The starting design is an antibody Fv that sits across the strands and neighbouring loops of an S1 motif domain-containing protein from Klebsiella.

Target: MRQIEDFLNFCEVRISGTLDRLGEVFFYSDNVVKTIFIRNSHLGIVDILIEESVLDTVDPNLLVGDEITCVIDIRRDSNSYYPQIWLREIL

Starting design: VH: EVQLQQSGPELVKPGASVKISCKASGYNDTLSYMNWMKQSPEKSLEWIGEIVFQSGGTTDNQKFKAKATLTVDKSSSTAYMQLKSLTSEDSAVYYCARDPFAYWGQGTSVTVSS VL: DIVLTQSPASLAVSLGQRATISCRASESVLTIYNDRLQWYQQKPGQPPKVLIYAGSNLYSGVPARFSGSGSGTDFSLNIHPVEEDDIAMYFCQQGKSPPRTFGGGTKLEIK

Predicted structure:
């Protein structure tokens, strides 16, 4: 059970679209990350960062062209001036 | 814990082919890329190419496209590199590494001798 | 291809002193996220080990006497203070665009 403070700081954001492209795997933010790209009818192409630990939970049979809904966090890496979109899970 | 275990040393004759294996264990991310590098004596490392476990898709260094063929067996989490038409210039230590090269295999020595 | 030029090719340093190794890229390795430039240490008979990623970030478990600096095309690896255990080859690597390329390497010895 999460602490009450976790719920107060929790913001569930969802983005849906077509998986447009699988990106690269690289070092970022003290981590190993992968990008994926989603085509959303309102936002266009959106790049989503995936931490190595989250990447382990992604269905390995995911294909370009699949319709997916991502639960995401929007947060800023300590070395970046702008917030970035991070995957929490794919529904 | 992630481990990459490569097949053992190869001593082969010119003109032969060799197939080097790289088995991933401890952490199996089929959406990751497996990379191969060549390290000749007194030379820097050269990137041969990468392969995606999930699809078998490759990106090859054009320099090695005629020399090396990359494949994967997704069910066993094993990547392979076949080197063909071997010459003395192919004698080197070959490494597999998981992108972005935080995890490396122990290396496979290939010696081509007449 | 992005060519990485390391200097010096060989470096001898007294214990406790500073070693500095440079890496120059023929074109920028900077992306929208970070510089795609890593530093590796390789001891004889062993695979390379990552020391620094994205130009200046210390990889987990690497001693703080290693540090990296630079951005874009010009990068440096610093080792201070140099210890006996630091005798190795060091090289930079770029992951911005294929083919991925490595610097020619720098051999560090204790004087």
């Amino acid at each position: 059970m999460r602490q009450i403070e976790d719920f107060l700081n929790f913001c569930e954001v969802r983005i849906s679209g077509t998986l447009d492209r699988l990106g690269e795997v690289f070092f970022y933010s003290d981590n190993v990350v992968k990008t994926i790209f989603i085509r959303n009818s309102h936002l266009g192409i959106v790049d989503i960062l995936i931490e190595e630990s989250v990447l382990d939970t992604v269905d390995p049979n995911l294909l370009v062209g699949d319709e997916i809904t991502c639960v995401i966090d929007i947060r800023r890496d300590s070395n970046s001036y702008y917030p970035q979109i991070w995957l929490r899970e794919i529904l | 814990e992630v481990q990459l275990q490569q097949s053992g040393p190869e001593l082969v004759k010119p003109g032969a082919s060799v197939k080097i294996s790289c088995k991933a264990s401890g952490y199996n991310d089929t959406l990751s890329y497996m990379n191969w590098m060549k390290q000749s004596p007194e030379k820097s490392l050269e990137w041969i190419g990468e392969i995606v476990f999930q699809s078998g898709g490759t990106t090859d260094n054009q320099k090695f496209k005629a020399k090396a063929t990359l494949t994967v067996d997704k069910s066993s989490s094993t990547a392979y590199m076949q080197l063909k038409s071997l010459t003395s210039e192919d004698s080197a230590v070959y490494y597999c590494a998981r992108d972005p090269f935080a995890y490396w295999g122990q290396g496979t020595s290939v010696t081509v001798s007449s | 291809d992005i060519v990485l030029t390391q200097s010096p090719a060989s470096l001898a340093v007294s214990l406790g002193q500073r070693a500095t190794i440079s890496c120059r890229a023929s074109e920028s390795v900077l992306t929208i996220y970070n510089d795609r430039l890593q530093w590796y240490q390789q001891k004889p008979g062993q695979p390379p080990k990552v020391l620094i990623y994205a130009g200046s970030n210390l990889y987990s478990g690497v001693p703080a006497r290693f540090s990296g600096s630079g951005s874009g095309t010009d990068f440096s690896l610093n080792i201070h203070p140099v210890e006996e255990d630091d005798i190795a080859m060091y090289f930079c690597q770029q992951g911005k665009s294929p083919p991925r390329t490595f610097g020619g390497g720098t051999k560090l010895e204790i004087k």

All structures and binding effects described here are inferred by computation, not observed. Numbering is sequential along each chain; binder residues carry VH or VL, and unprefixed residues belong to the target.

CDR-H3 and the VL framework surround target F27. VL Y33 lies against F26, Y28 and L49, while CDR-H1 reaches K34, L55, V58 and P60. Salt bridges join VH R98 to target E52 and VL R36 to target E24.

## Variant 1: VH D29N, VL Y33H

The pair VH D29N and VL Y33H ranks worse than the starting design, which remains the parent, the best design so far. VH D29 has no stable contact, whereas VL Y33 combines hydrophobic packing with a hydrogen bond to D47. The smaller, more polar histidine may fit less well, but the variant cannot be placed reliably.

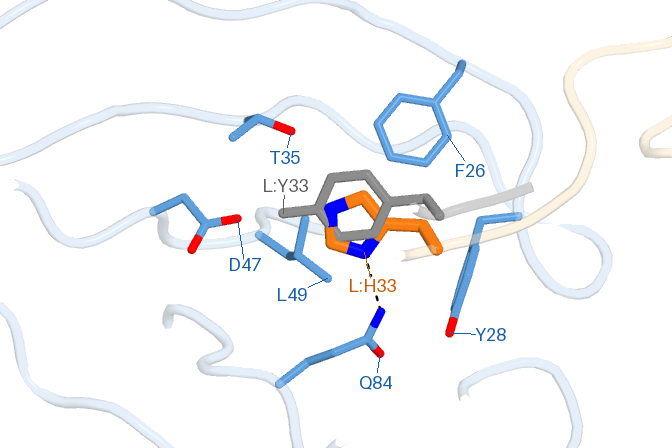
VL Y33H near F26, Y28, D47 and L49, with the old side chain gray, the new one orange and target residues blue. Only one of the repeated predictions is pictured each time, with dashes for its possible hydrogen bonds; only those that persist from model to model count as bonds in the text.

## Variant 2: VH P100I

VH P100I is predicted to be neutral. In CDR-H3, isoleucine keeps proline's contacts with F26 and F27 and trades V32 for V25, suggesting that this nonpolar patch accepts either residue. VH S32 and VH D99 gain polar bonds to K34 without net benefit, and the parent stays.

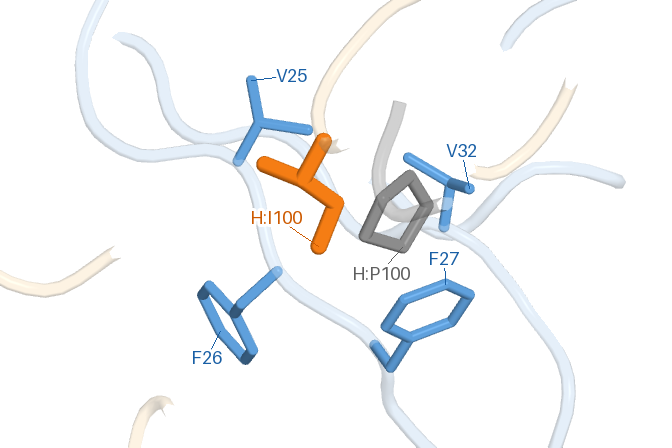
VH P100I beside target V25, F26, F27 and V32.

## Variant 3: VH Y27F, VH D99K

With VH Y27F and VH D99K, predicted affinity hardly changes, and neither is kept. The first loses a glancing contact with D56. The second stays against V25 and adds a salt bridge to E24, whose value may be offset by the cost of shedding water.

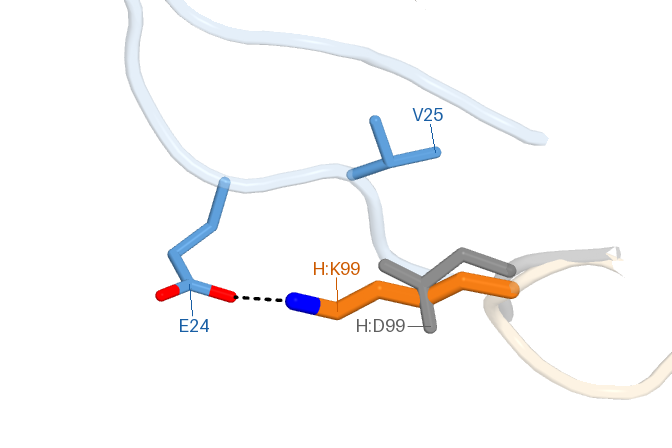
VH D99K with target E24 and V25.

## Variant 4: VH Y33F

VH Y33F ranks level with the parent and is set aside. The CDR-H1 tyrosine rests on V25 and hydrogen-bonds to the G23 backbone, while phenylalanine only grazes the target. The hydroxyl therefore seems to contribute little.

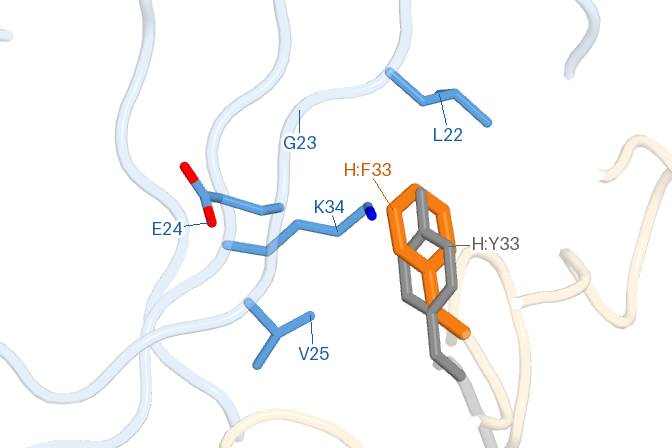
VH Y33F near target G23, E24, V25 and K34.

## Variant 5: VL Y59L

VL Y59L is predicted to bind more tightly and becomes the parent. Both side chains meet F27 from CDR-L2. Leucine may fit that ring more comfortably, but the contacts do not explain the gain.

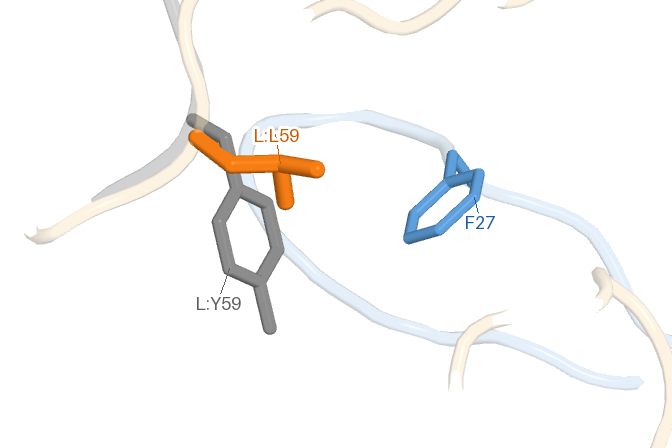
VL Y59L beside target F27.

## Variant 6: VH S55Q

Predicted affinity increases with VH S55Q, which is carried forward. The CDR-H2 serine makes no lasting contact, but the longer glutamine reaches L63 and V64 and hydrogen-bonds to the V64 backbone. Neighbouring VH Q54 also engages L22 and the D59 backbone. These gains apparently outweigh the loss of the VH R98 salt bridge.

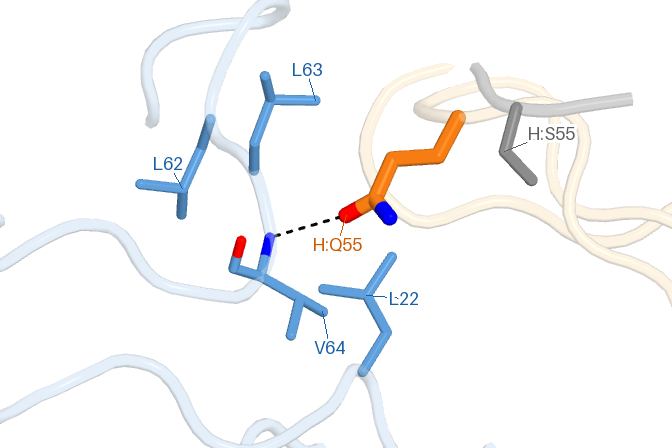
VH S55Q with target L22, L62, L63 and V64.

## Variant 7: VH D99H, VL Y33I

The variant carrying VH D99H and VL Y33I is expected to be a far weaker binder and is dropped. In the parent, the aspartate touches V25 and the tyrosine lies against F26 and Y28. Losing that ring is a plausible cause, but there is no dependable pose, and either mutation could be responsible.

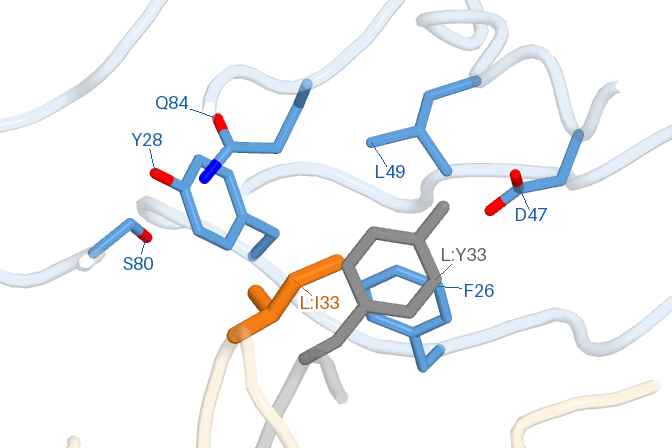
VL Y33I near target F26, Y28, D47, L49 and Q84.

## Variant 8: VH T30G, VH P100H

Together, VH T30G and VH P100H rank far worse, so the parent stands. The threonine contacts L55 and V58, and the proline sits among V25, F26, F27 and V32. Glycine may loosen CDR-H1, and histidine may be too bulky or polar for its patch; without a reliable model, both ideas remain conjecture.

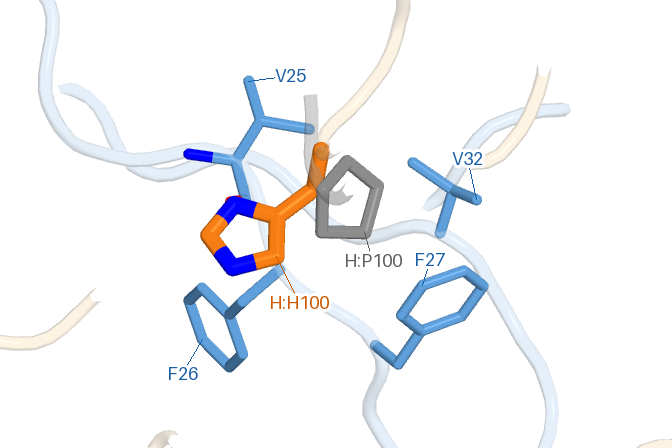
VH P100H beside target V25, F26, F27 and V32.

## Variant 9: VH L31F, VL Y33Q

Predicted affinity decreases sharply with VH L31F and VL Y33Q, and both are discarded. Where leucine meets L22 and I36, phenylalanine leaves I36 and spreads toward L55, V58 and P60. Glutamine keeps only D47 among the tyrosine's partners. The Fv shifts, perhaps because one loop gains bulk while another loses its hydrophobic anchor.

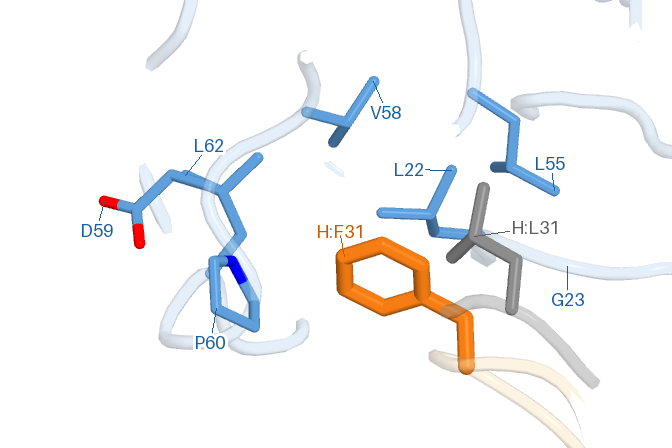
VH L31F with target L22, L55, V58, D59 and P60.

## Variant 10: VH L31G, VL Y33H

Combining VH L31G with VL Y33H is predicted to be strongly deleterious, leaving the parent unchanged. Glycine gives up L22 and I36, though its backbone bonds to K34. Histidine bonds to D47 and the I85 backbone but leaves F26 and Y28 as the Fv moves. The polar contacts seem a poor exchange for the lost packing.

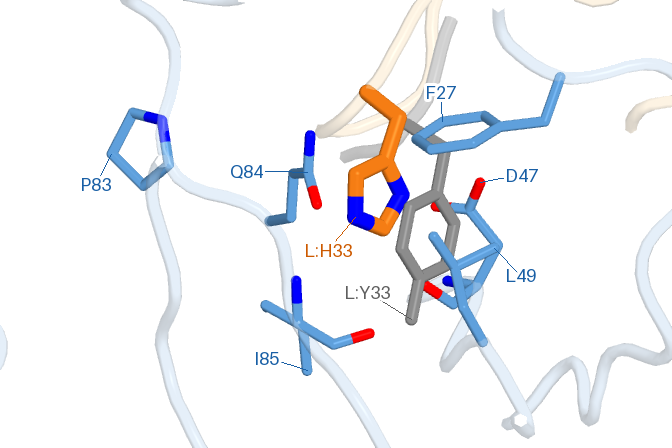
VL Y33H near target F27, D47, L49, Q84 and I85, with the old binder laid onto the new pose.

## Variant 11: VH P100V, VH A102D

VH P100V with VH A102D ranks better, and both enter the parent. Valine covers the same nonpolar patch as proline, and aspartate touches F27 as alanine does, while VL L59 loses contact with that ring. These contacts offer no clear explanation, and neither mutation can be credited alone.

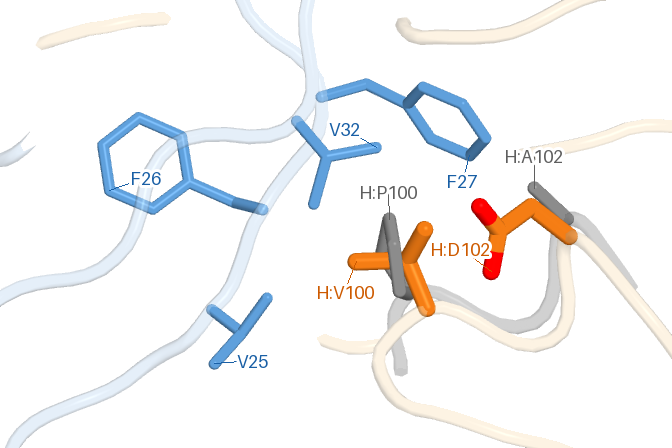
VH P100V and VH A102D with target V25, F26, F27 and V32.

## Variant 12: VH V52E

VH V52E is expected to give a stronger binder and is retained. Valine and glutamate both lie against L22 from CDR-H2. No salt bridge appears, so the source of the gain is unclear.

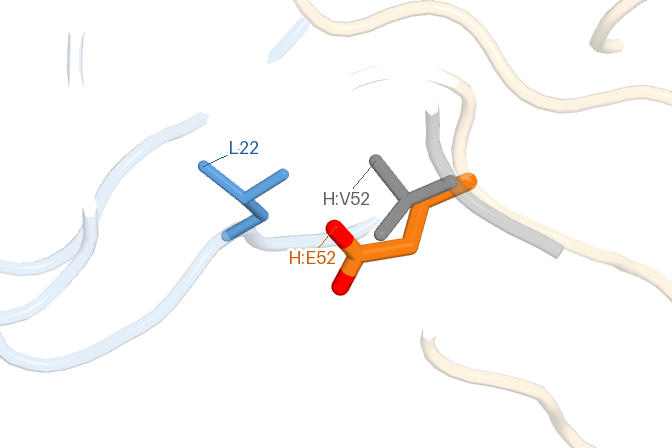
VH V52E beside target L22.

## Variant 13: VH S32E, VL R36P

With VH S32E and VL R36P, the Fv is predicted to bind much more weakly, and neither is adopted. Glutamate loses serine's hydrogen bond to K34 and forms no salt bridge in return. Proline removes both the arginine's pairing with E24 and its contact with F26, and may also distort CDR-L1.

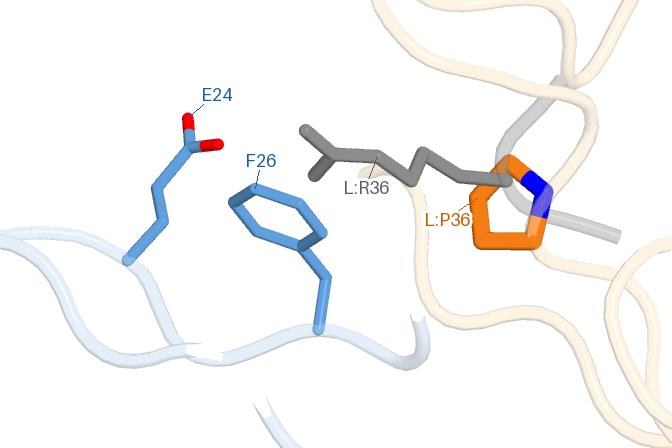
VL R36P with target E24 and F26.

## Variant 14: VH Y33R

VH Y33R ranks worse and is not kept. Arginine bonds to the backbone of L22 and G23 but gives up tyrosine's packing against V25, and nearby CDR-H1 contacts rearrange. Since phenylalanine loses that packing without penalty, the added charge or the rearrangement is the likelier cause.

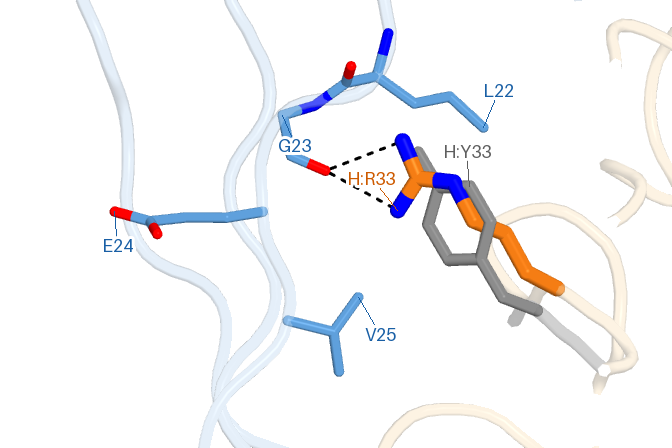
VH Y33R near target L22, G23, E24 and V25.

## Variant 15: VH S32L, VH Q54T

VH S32L and VH Q54T are jointly predicted to be deleterious, so the parent remains. Leucine cannot replace serine's hydrogen bond to K34. Threonine touches L63 but loses glutamine's contact with L22 and its bonds to the P60 and L62 backbone. Either loss could matter.

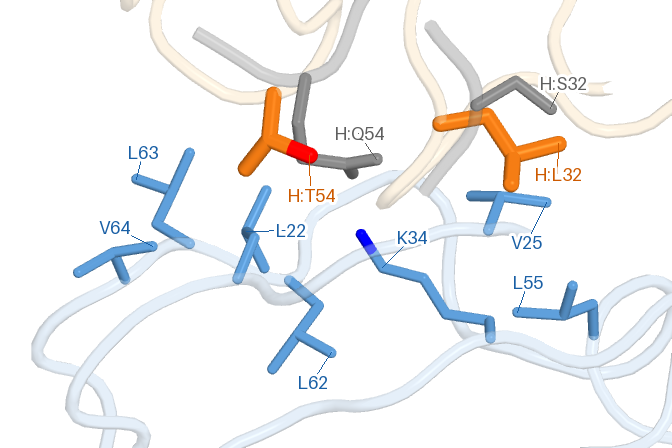
VH Q54T and VH S32L with target L22, V25, K34, L55 and L63.

## Variant 16: VH Q54I, VL Y33F

The combination of VH Q54I and VL Y33F is predicted to be beneficial and becomes the parent. Isoleucine exchanges glutamine's hydrogen bonds for packing against L63 and V64, keeping L22. Phenylalanine gives up the D47 bond, retains F26, Y28, L49 and Q84, and adds D77, S78 and W86. Broader nonpolar contact probably helps, though each mutation's share is unknown.

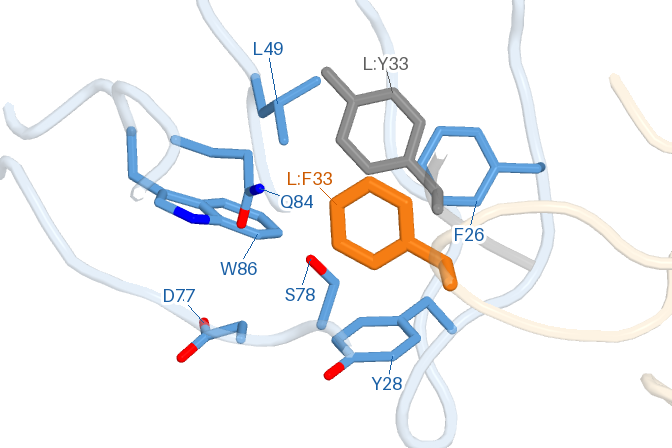
VL Y33F among target F26, Y28, L49, D77, S78, Q84 and W86.

## Variant 17: VH E52F

VH E52F ranks far worse than the parent and is rejected. In the parent, glutamate only brushes L22, whereas phenylalanine rests on L22 and V64. Meanwhile VH I54 loses L22, and VL I32 loses its backbone bond to N79. The large ring may displace better-placed contacts.

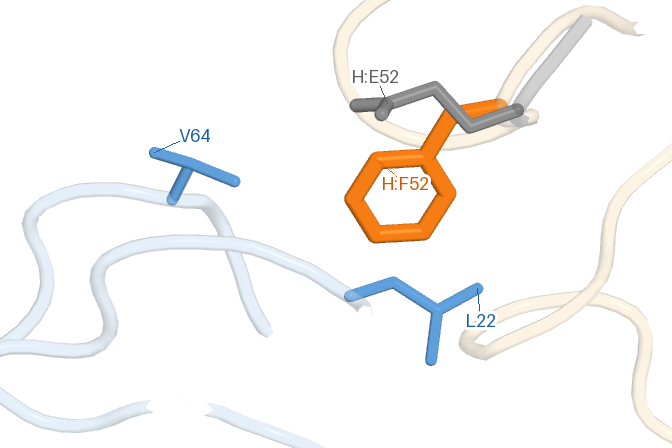
VH E52F beside target L22 and V64.

## The resulting design

Variant 16 is the best overall, ranking far better than the start with a confidently modelled interface. It carries V52E, Q54I, S55Q, P100V and A102D in VH, and Y33F and Y59L in VL.

Final design: VH: EVQLQQSGPELVKPGASVKISCKASGYNDTLSYMNWMKQSPEKSLEWIGEIEFIQGGTTDNQKFKAKATLTVDKSSSTAYMQLKSLTSEDSAVYYCARDVFDYWGQGTSVTVSS VL: DIVLTQSPASLAVSLGQRATISCRASESVLTIFNDRLQWYQQKPGQPPKVLIYAGSNLLSGVPARFSGSGSGTDFSLNIHPVEEDDIAMYFCQQGKSPPRTFGGGTKLEIK

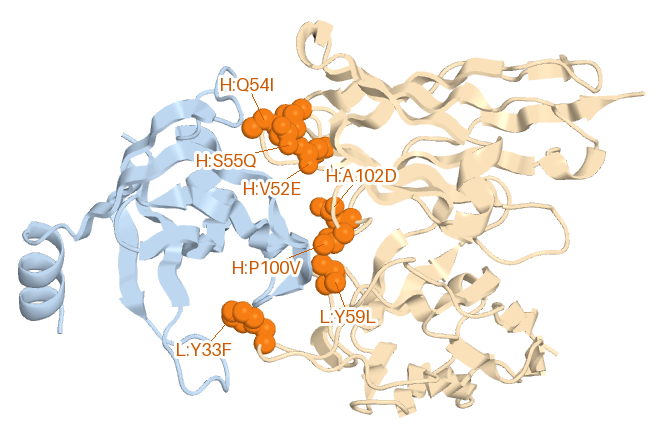
The final complex, with the target pale blue, the binder pale orange and side chains that differ from the start as orange spheres.

## What the target wants

The predictions favor nonpolar cover at three sites. VL position 33 suits a phenyl ring against F26, Y28 and L49, with no need for a hydroxyl. VH position 100 suits a compact aliphatic residue against V25, F26 and F27. Around L22, L63 and V64, the favored arrangement pairs VH I54 with the long side chain of VH Q55, while VH L31 meets L22 and I36.

Polar contacts surround these sites in the best model: VH S32 and VH D99 with K34, VL R36 with E24, and VL Y53 with D30. At VH position 52, glutamate is preferred to valine, and at VL position 59, leucine to tyrosine, although the contacts do not say why.

The predictions argue directly against phenylalanine at VH position 52 and arginine at VH position 33. Less certainly, because the evidence comes from paired mutations, they disfavor histidine, glutamine or isoleucine at VL position 33, histidine at VH position 100, glycine at VH positions 30 and 31, extra bulk at VH positions 31 and 32, and proline in place of VL R36.